The binder covered a largely helical surface of a methylated-DNA--[protein]-cysteine S-methyltransferase, a DNA repair enzyme from Gammaproteobacteria. All structures and outcomes here are model predictions, and experiments might show different effects on binding.

Target sequence: MNITISQNNTGKPDSQIRFTTGACQLGWLLVATKPSGICAIALGDDPDNLTTGFQNKFPDAKYIDSAPEFEHIFATLRKFIDMPEQGLALTLDTGGTPFQQRVWQALREIPVGATASYSDIARRIGSPNSARAVASACAANPLAIAIPCHRVLSIDGKLSGYRWGLERKAALLRREEMQHKSETPRQ

Starting sequence of the 69-residue minibinder: MSDDFESFLEEYIAKRYPELARQAGGSSEDEYEIEALNLLGDDLEEAQGVDPEDYDAMEAFLRAWRASQ

This is the structural model for those sequences.
């Protein structure tokens, strides 16, 4: 992972990270912010496990117990989970290597209700033999749902992995398929 | 991505494919990563008869390899 956070400890850059958890339709969200934008979104079943896992990776990040600024972010993310075609009006700071950023941008271009294989993404970014590296970049995704790595499947259509659990991947795909079918049949 | 995965991959490549490890300073980081993961995937396919686009399968293979060292 090469969000700006993961590469720089000089001057304690993760000391600018604020984070907290909140409930959502898929369990619990963890959201982390920097002055430049949202730098982490994670999903899990237990807010304490999410908090502990994030704090272990970013020891100087500041847990925020109660924060109005996060209320807007959580409300926006919960609405986005239900209605992803409306877009996400939040400032994101993905970080990452140049390769990761190319992959993550290509993921964001997969339409709601569509999927792509890792090989499809490799071709779209101009590196057709990089499907395994694309899979690695998907696993390194710092922003659940906002960077839609859940829309990438193996070539045979299997749900091959998801950083936040295959059941959540399946649930996201089902929600998006139902929304897509509602939008498509207009005459 | 697991921090262990990247560390195990570097260790694996240094041991099994030392020519690639020596070339890393002359190539872009992207090209090294792509080639390393393709070699790992080829070895996984040879060992298990599958062509993995699955990060979890590659990670499991690396962990099993590391444990056997």
């Amino acid at each position: 992972m090469n969000i700006t956070i993961s590469q720089n400890n000089t001057g304690k850059p993760d000391s600018q990270i604020r984070f907290t958890t909140g409930a959502c339709q898929l369990g619990w969200l963890l959201v982390a912010t920097k002055p430049s934008g949202i730098c982490a979104i994670a999903l899990g079943d237990d807010p304490d496990n999410l908090t502990t896992g994030f704090q272990n990776k970013f020891p100087d990040a500041k847990y925020i117990d109660s924060a109005p600024e996060f209320e807007h972010i959580f409300a926006t993310l919960r609405k986005f989970i239900d209605m992803p075609e409306q877009g996400l009006a939040l400032t994101l700071d993905t970080g990452g290597t140049p390769f990761q950023q190319r992959v993550w941008q290509a993921l964001r271009e997969i339409p709601v209700g569509a999927t792509a294989s890792y090989s499809d993404i490799a071709r779209r970014i101009g590196s057709p033999n990089s499907a395994r590296a694309v899979a690695s970049a998907c696993a390194a995704n710092p922003l659940a749902i906002a960077i839609p790595c859940h829309r990438v499947l193996s070539i045979d259509g299997k749900l091959s992995g998801y950083r936040w659990g295959l059941e959540r991947k399946a649930a996201l795909l089902r929600r998006e398929e139902m929304q897509h079918k509602s939008e498509t049949p207009r005459q | 991505m697991s921090d262990d995965f990247e560390s195990f991959l570097e260790e694996y490549i240094a041991k099994r494919y030392p020519e690639l490890a020596r070339q890393a300073g002359g190539s872009s980081e992207d090209e090294y990563e792509i080639e390393a993961l393709n070699l790992l995937g080829d070895d996984l396919e040879e060992a298990q008869g599958v062509d993995p686009e699955d990060y979890d399968a590659m990670e499991a293979f690396l962990r099993a390899w590391r444990a056997s060292q």

The covered surface ran from the target's loop residues N129 and S130 along the helix bearing R132, A133, S136 and A139, with F99, R102 and Y118 nearby. The binder met it mainly with helix 3, the following loop and helix 4. Each step was made on the parent sequence, the best design up to that point.

## Step 1: G41S+D42N+E45Q+D56E

In binder helix 3, D42 formed a salt bridge with target R132, which G41 and E45 only grazed. D56, in helix 4, brushed target S160 and G161. Set against the parent sequence, G41S+D42N+E45Q+D56E was predicted to bind more weakly.

No reliable complex emerged. Removing two negative charges beside an arginine was a plausible cause, although the four substitutions were not tested separately.

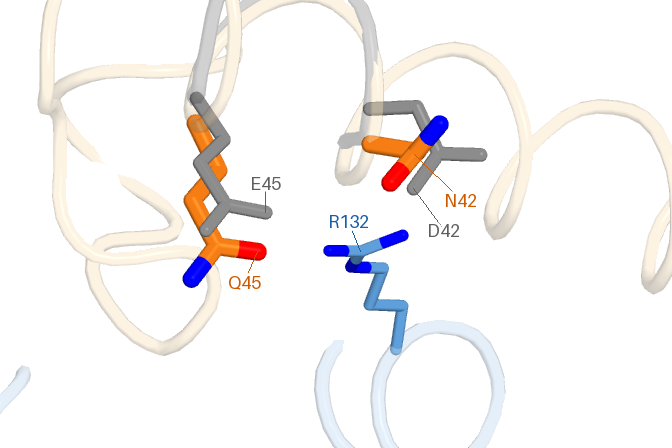
D42N and E45Q near R132, overlaid on the parent complex, with old side chains gray, new ones orange and target residues blue. Each close-up shows one of several predicted models, with close polar atoms joined by dashes; the text follows the consensus of the predictions, so the two can differ.

## Step 2: F5Y

F5, in binder helix 1, lightly touched target S136. F5Y was expected to leave binding about as it was.

The binder shifted, but the tyrosine remained just as marginal, suggesting that its added hydroxyl found no useful partner.

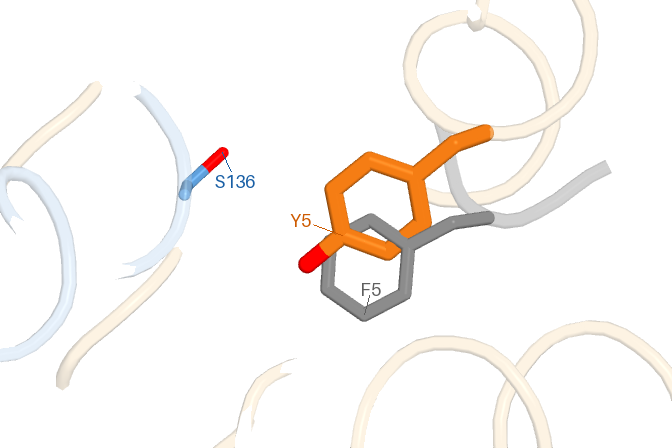
F5Y beside target S136.

## Step 3: P52T

The binder's loop residue P52 made only slight contact with target R132. Versus the parent sequence, the P52T variant was probably a much stronger binder.

T52 formed a hydrogen bond with R132. Threonine offers a hydroxyl that proline lacks, and this extra partner for the arginine likely explained the gain. P52T was carried forward.

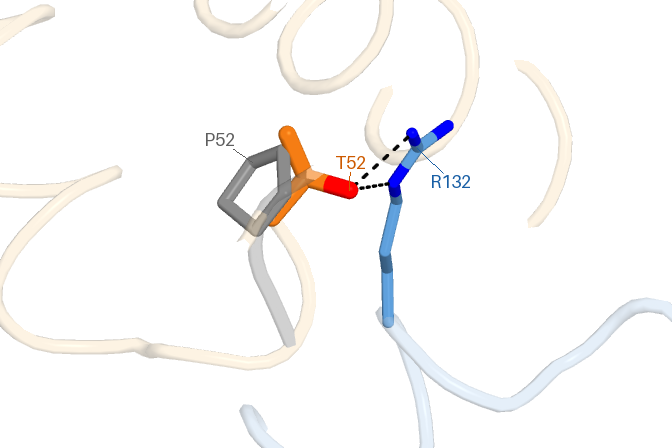
P52T beside target R132.

## Step 4: E33Y+N38Y+G41W+D56Y

Binder N38, in helix 3, hydrogen-bonded to the backbone of target N129 and, through a backbone hydrogen bond, to R132. E33, G41 and D56 lay at the fringes of target S136, R132 and S160 to Y162, respectively. Between E33Y+N38Y+G41W+D56Y and its parent, the prediction was far weaker binding for the variant.

The model could not place this binder with confidence. Four new aromatic rings may have crowded the interface, and the asparagine's amide was also gone.

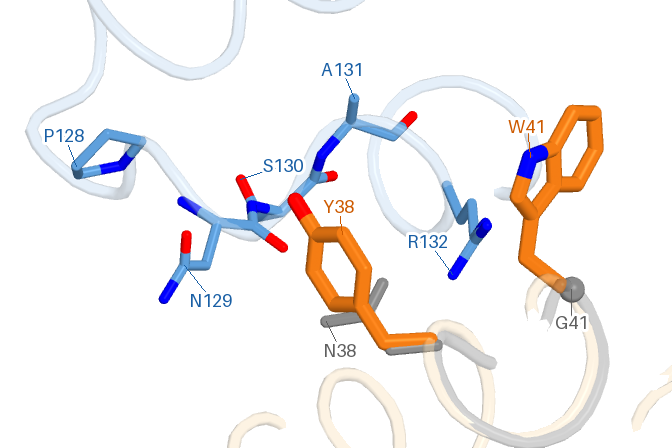
N38Y and G41W overlaid on the parent complex, near target P128 to R132.

## Step 5: E53I

In the binder loop, E53 rested against target Y118 and A131 and hydrogen-bonded to S119. E53I was expected to make little difference to binding.

Isoleucine kept both packing contacts without the hydrogen bond, so the position apparently did not require a charge. The parent sequence was retained.

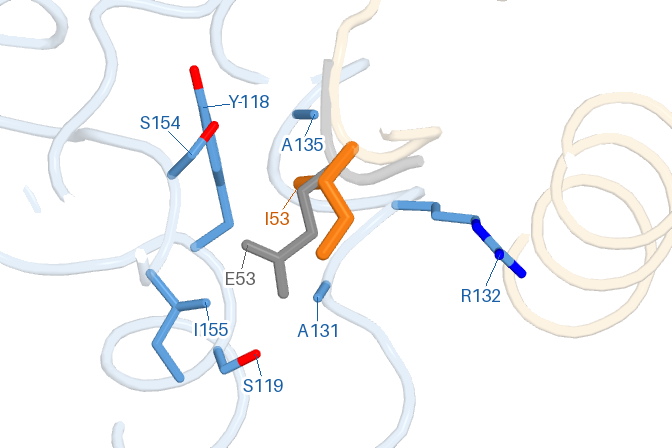
E53I among target residues including Y118, S119 and A131.

## Step 6: N38I

N38I changed only the binder asparagine that was hydrogen-bonded to target N129 and R132. Relative to the parent sequence, this variant was probably a far weaker binder.

It had no dependable docked structure. An isoleucine side chain cannot form hydrogen bonds, so the link to the N129 backbone was presumably lost.

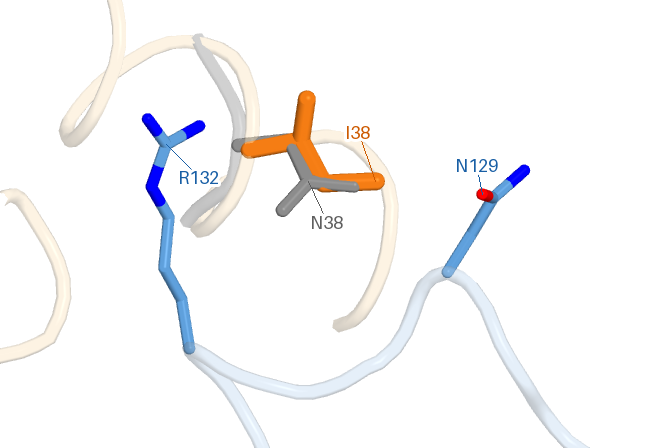
N38I overlaid on the parent complex, beside target N129 and R132.

## Step 7: N38Q

N38Q kept an amide at the same binder position, facing target N129 and R132, but added one methylene group. Compared with its parent, the variant was computed to bind far more weakly.

Again the placement was uncertain. A backbone partner has little freedom to move, so the amide probably had to sit at just the reach of asparagine.

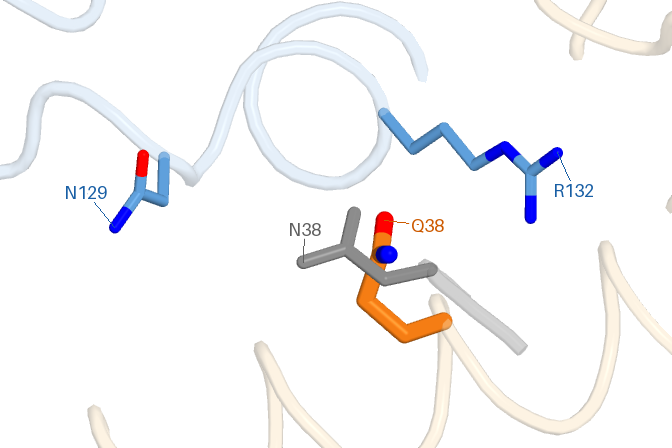
N38Q beside target N129 and R132.

## Step 8: D3Y+I34F+L37P+E53Q

In binder helix 3, I34 lay against target S130, and L37 against R132 and A133. Among the loop residues, D3 grazed target K57, while E53 contacted Y118, S119 and A131. D3Y+I34F+L37P+E53Q was expected to weaken binding greatly.

No convincing complex was obtained. Proline tends to disrupt helices, making L37P a natural suspect, but its effect was not isolated.

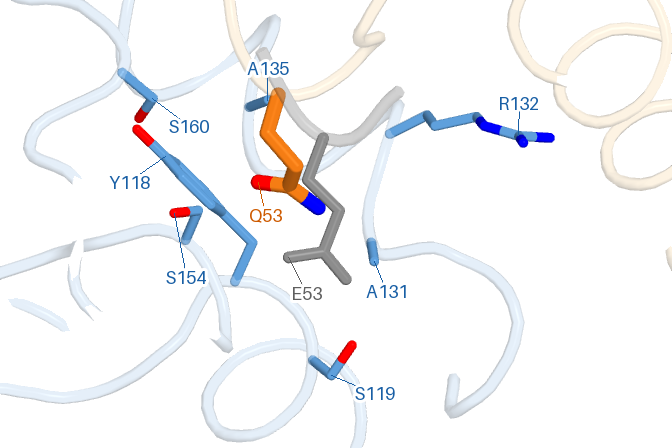
E53Q overlaid on the parent complex, near target Y118, S119 and A131.

## Step 9: E45Y

In the current parent, binder E45 formed a salt bridge from helix 3 to target R132. Against that sequence, the E45Y variant was probably much the weaker binder.

The model found no settled position for it. A bulky, neutral ring apparently could not stand in for a carboxylate beside the arginine.

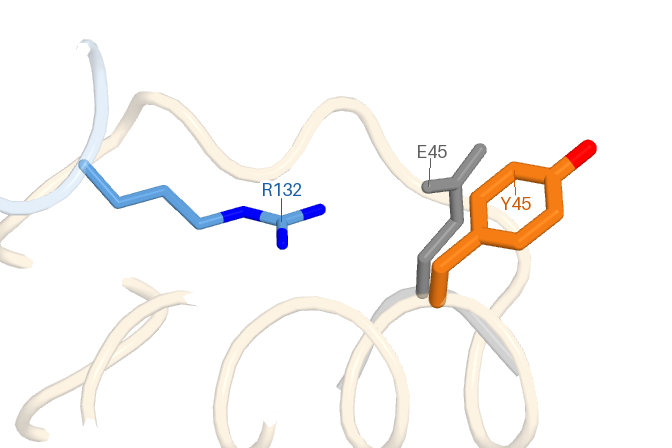
E45Y beside target R132.

## Step 10: M1L+S2D+E33Y+E53M

At the binder's N-terminus, M1 skimmed target A139 and R163, and S2 had no consistent contact. E33 brushed target S136, and E53 still met Y118, S119 and A131. With M1L+S2D+E33Y+E53M set against the parent sequence, the variant was predicted to bind more tightly.

Y33 lay across target A133 and S136 and hydrogen-bonded to S136. M53 gave up the S119 bond but packed against Y118, A131, R132 and A135. Neither L1 nor D2 made lasting contact. Elsewhere, binder D51 gained a hydrogen bond to target S160, while binder Y55 and M58 lost their packing against A135 and R132, respectively.

Broader coverage of the target helix may have helped, though no single substitution could be credited. All four were carried forward.

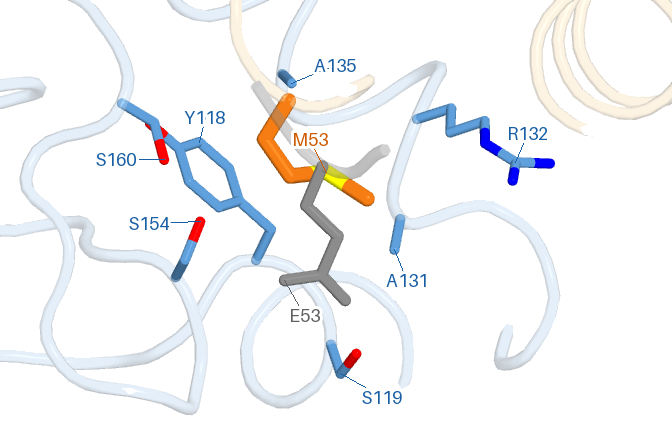
E53M among target residues including Y118, A131, R132 and A135.

## Step 11: M53Y

Binder M53 now nestled among target Y118, A131, R132 and A135. M53Y was expected to weaken binding.

Tyrosine reached the same four residues, but binder Y33 no longer packed against target S136. The rigid ring may have fitted less easily than flexible methionine, disturbing the interface farther along.

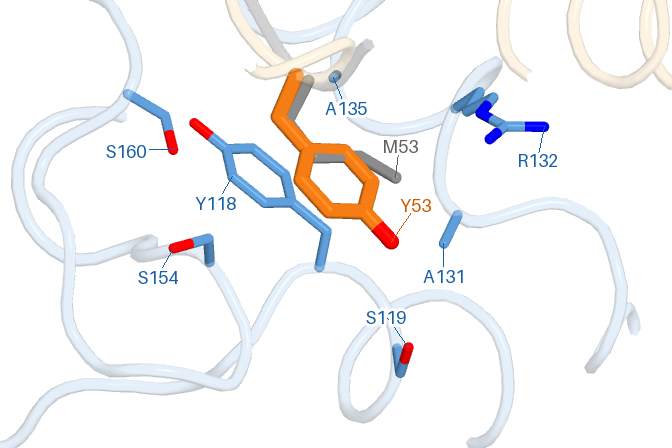
M53Y near target Y118, A131, R132 and A135.

## Step 12: Y55M

Y55, in binder helix 4, rested on target S136 and A139. Versus the parent sequence, the Y55M variant was probably the stronger binder.

Methionine preserved both contacts and added target A135. Its pliable, nonpolar chain likely followed this patch of small residues more closely than a ring could. Y55M joined the parent sequence.

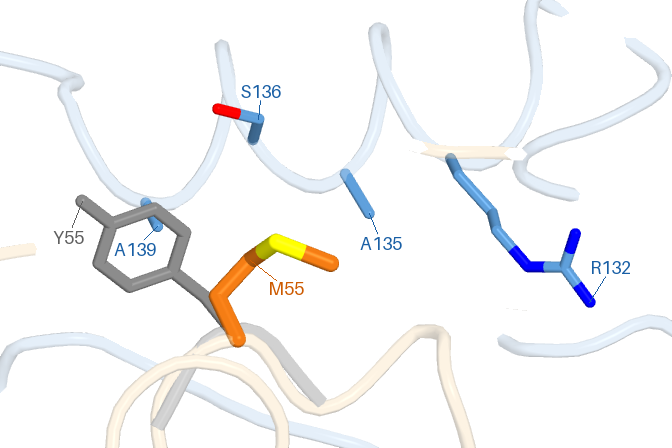
Y55M beside target R132, A135, S136 and A139.

## Step 13: N38Y

N38Y, this time alone, replaced the binder asparagine hydrogen-bonded to target N129 and R132. In comparison with its parent, the variant was predicted to bind far more weakly.

The binder docked differently, with Y38 against target A139, G161 and Y162. Like isoleucine and glutamine, tyrosine seemed unable to reproduce the short amide's fit at N129.

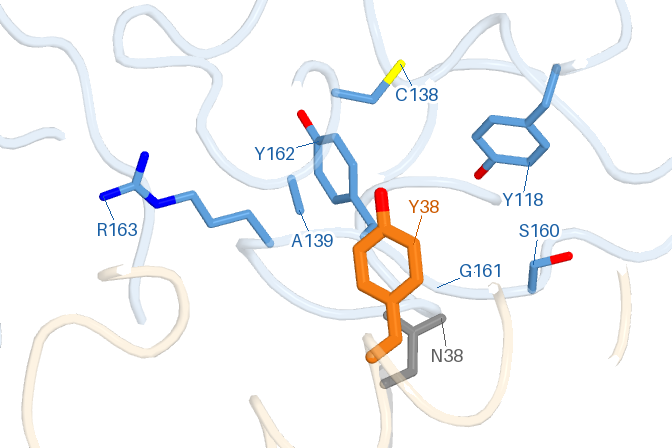
N38Y near target A139, G161 and Y162, with the parent binder overlaid on the new arrangement.

## Step 14: L1Y+D3Q+L37T+D54H

In this parent, binder L1 lay on target S136 and A139, and D3 formed a salt bridge with K57. L37 covered target R132 and A133, while the loop residue D54 grazed S160. L1Y+D3Q+L37T+D54H was expected to reduce binding sharply.

The binder shifted, bringing Y1 against target R163, Q3 against Q7 and H54 against S160. T37 kept leucine's partners and added a hydrogen bond to the A133 backbone. Binder Y33 reached target F99, but the D51 bond to S160 and the M53 contact with A135 disappeared. These losses, with that of the K57 salt bridge, may have outweighed the new contacts, though the responsible substitution remained unknown.

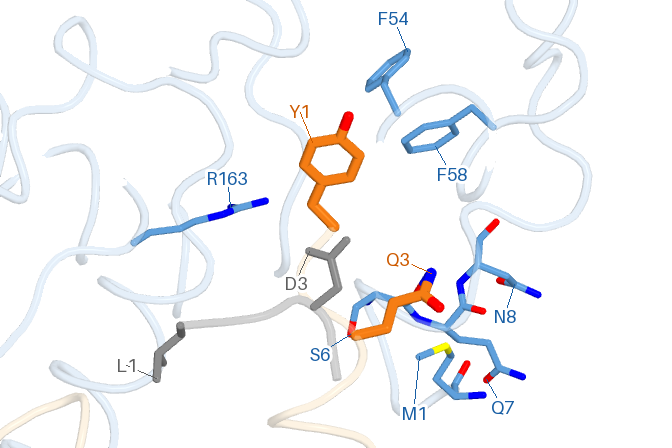
L1Y and D3Q near target Q7 and R163, with the parent binder overlaid on the new arrangement.

## Step 15: E45R

E45R reversed the charge of a binder residue that formed a salt bridge with target R132. Versus the parent sequence, the variant was probably a far weaker binder.

The binder moved, and R45 sat close to R132, where the two positive charges would be expected to repel. Together with E45Y, this pointed to a need for negative charge here.

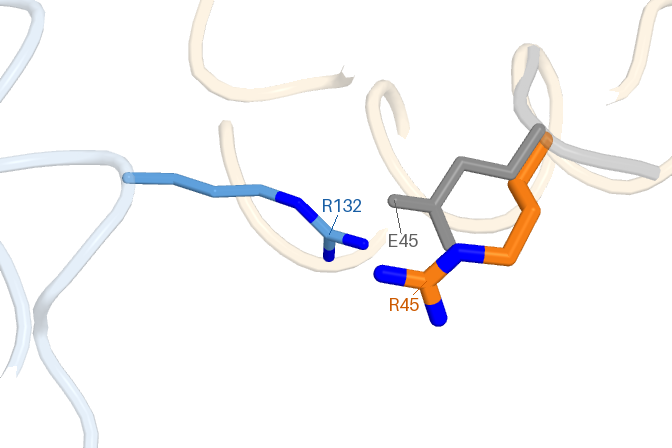
E45R beside target R132.

## What the target favored

The best design came from step 12 and carried M1L+S2D+E33Y+P52T+E53M+Y55M. Its interface was modelled with confidence, and it was predicted to bind far better than the starting design.

Final sequence: LDDDFESFLEEYIAKRYPELARQAGGSSEDEYYIEALNLLGDDLEEAQGVDTMDMDAMEAFLRAWRASQ

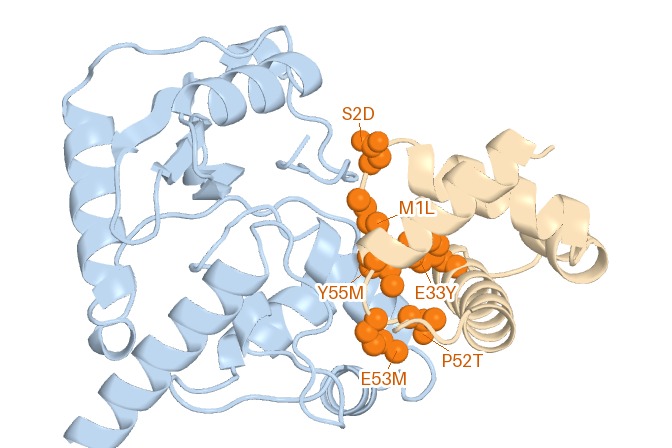
The final complex, with the target pale blue, the binder pale orange and the substituted side chains as orange spheres.

The predictions favored surrounding target R132 with the binder's acidic D42 and E45, the hydroxyl of T52 and the nonpolar L37. They also favored asparagine at binder position 38, bonded to the target's N129 backbone. Flexible methionines at binder positions 53 and 55 suited the surface formed by target Y118, A131, A135, S136 and A139, although glutamate and isoleucine had performed alike at 53.

Supporting contacts, not tested singly, joined binder L1 to target S136 and A139, D3 to K57, D30 to F99, Y33 to S136, I34 to N129 and S130, and D51 to S160. The predictions argued against replacing binder N38, removing or reversing the negative charge at position 45, and choosing tyrosine over methionine at 53 or 55.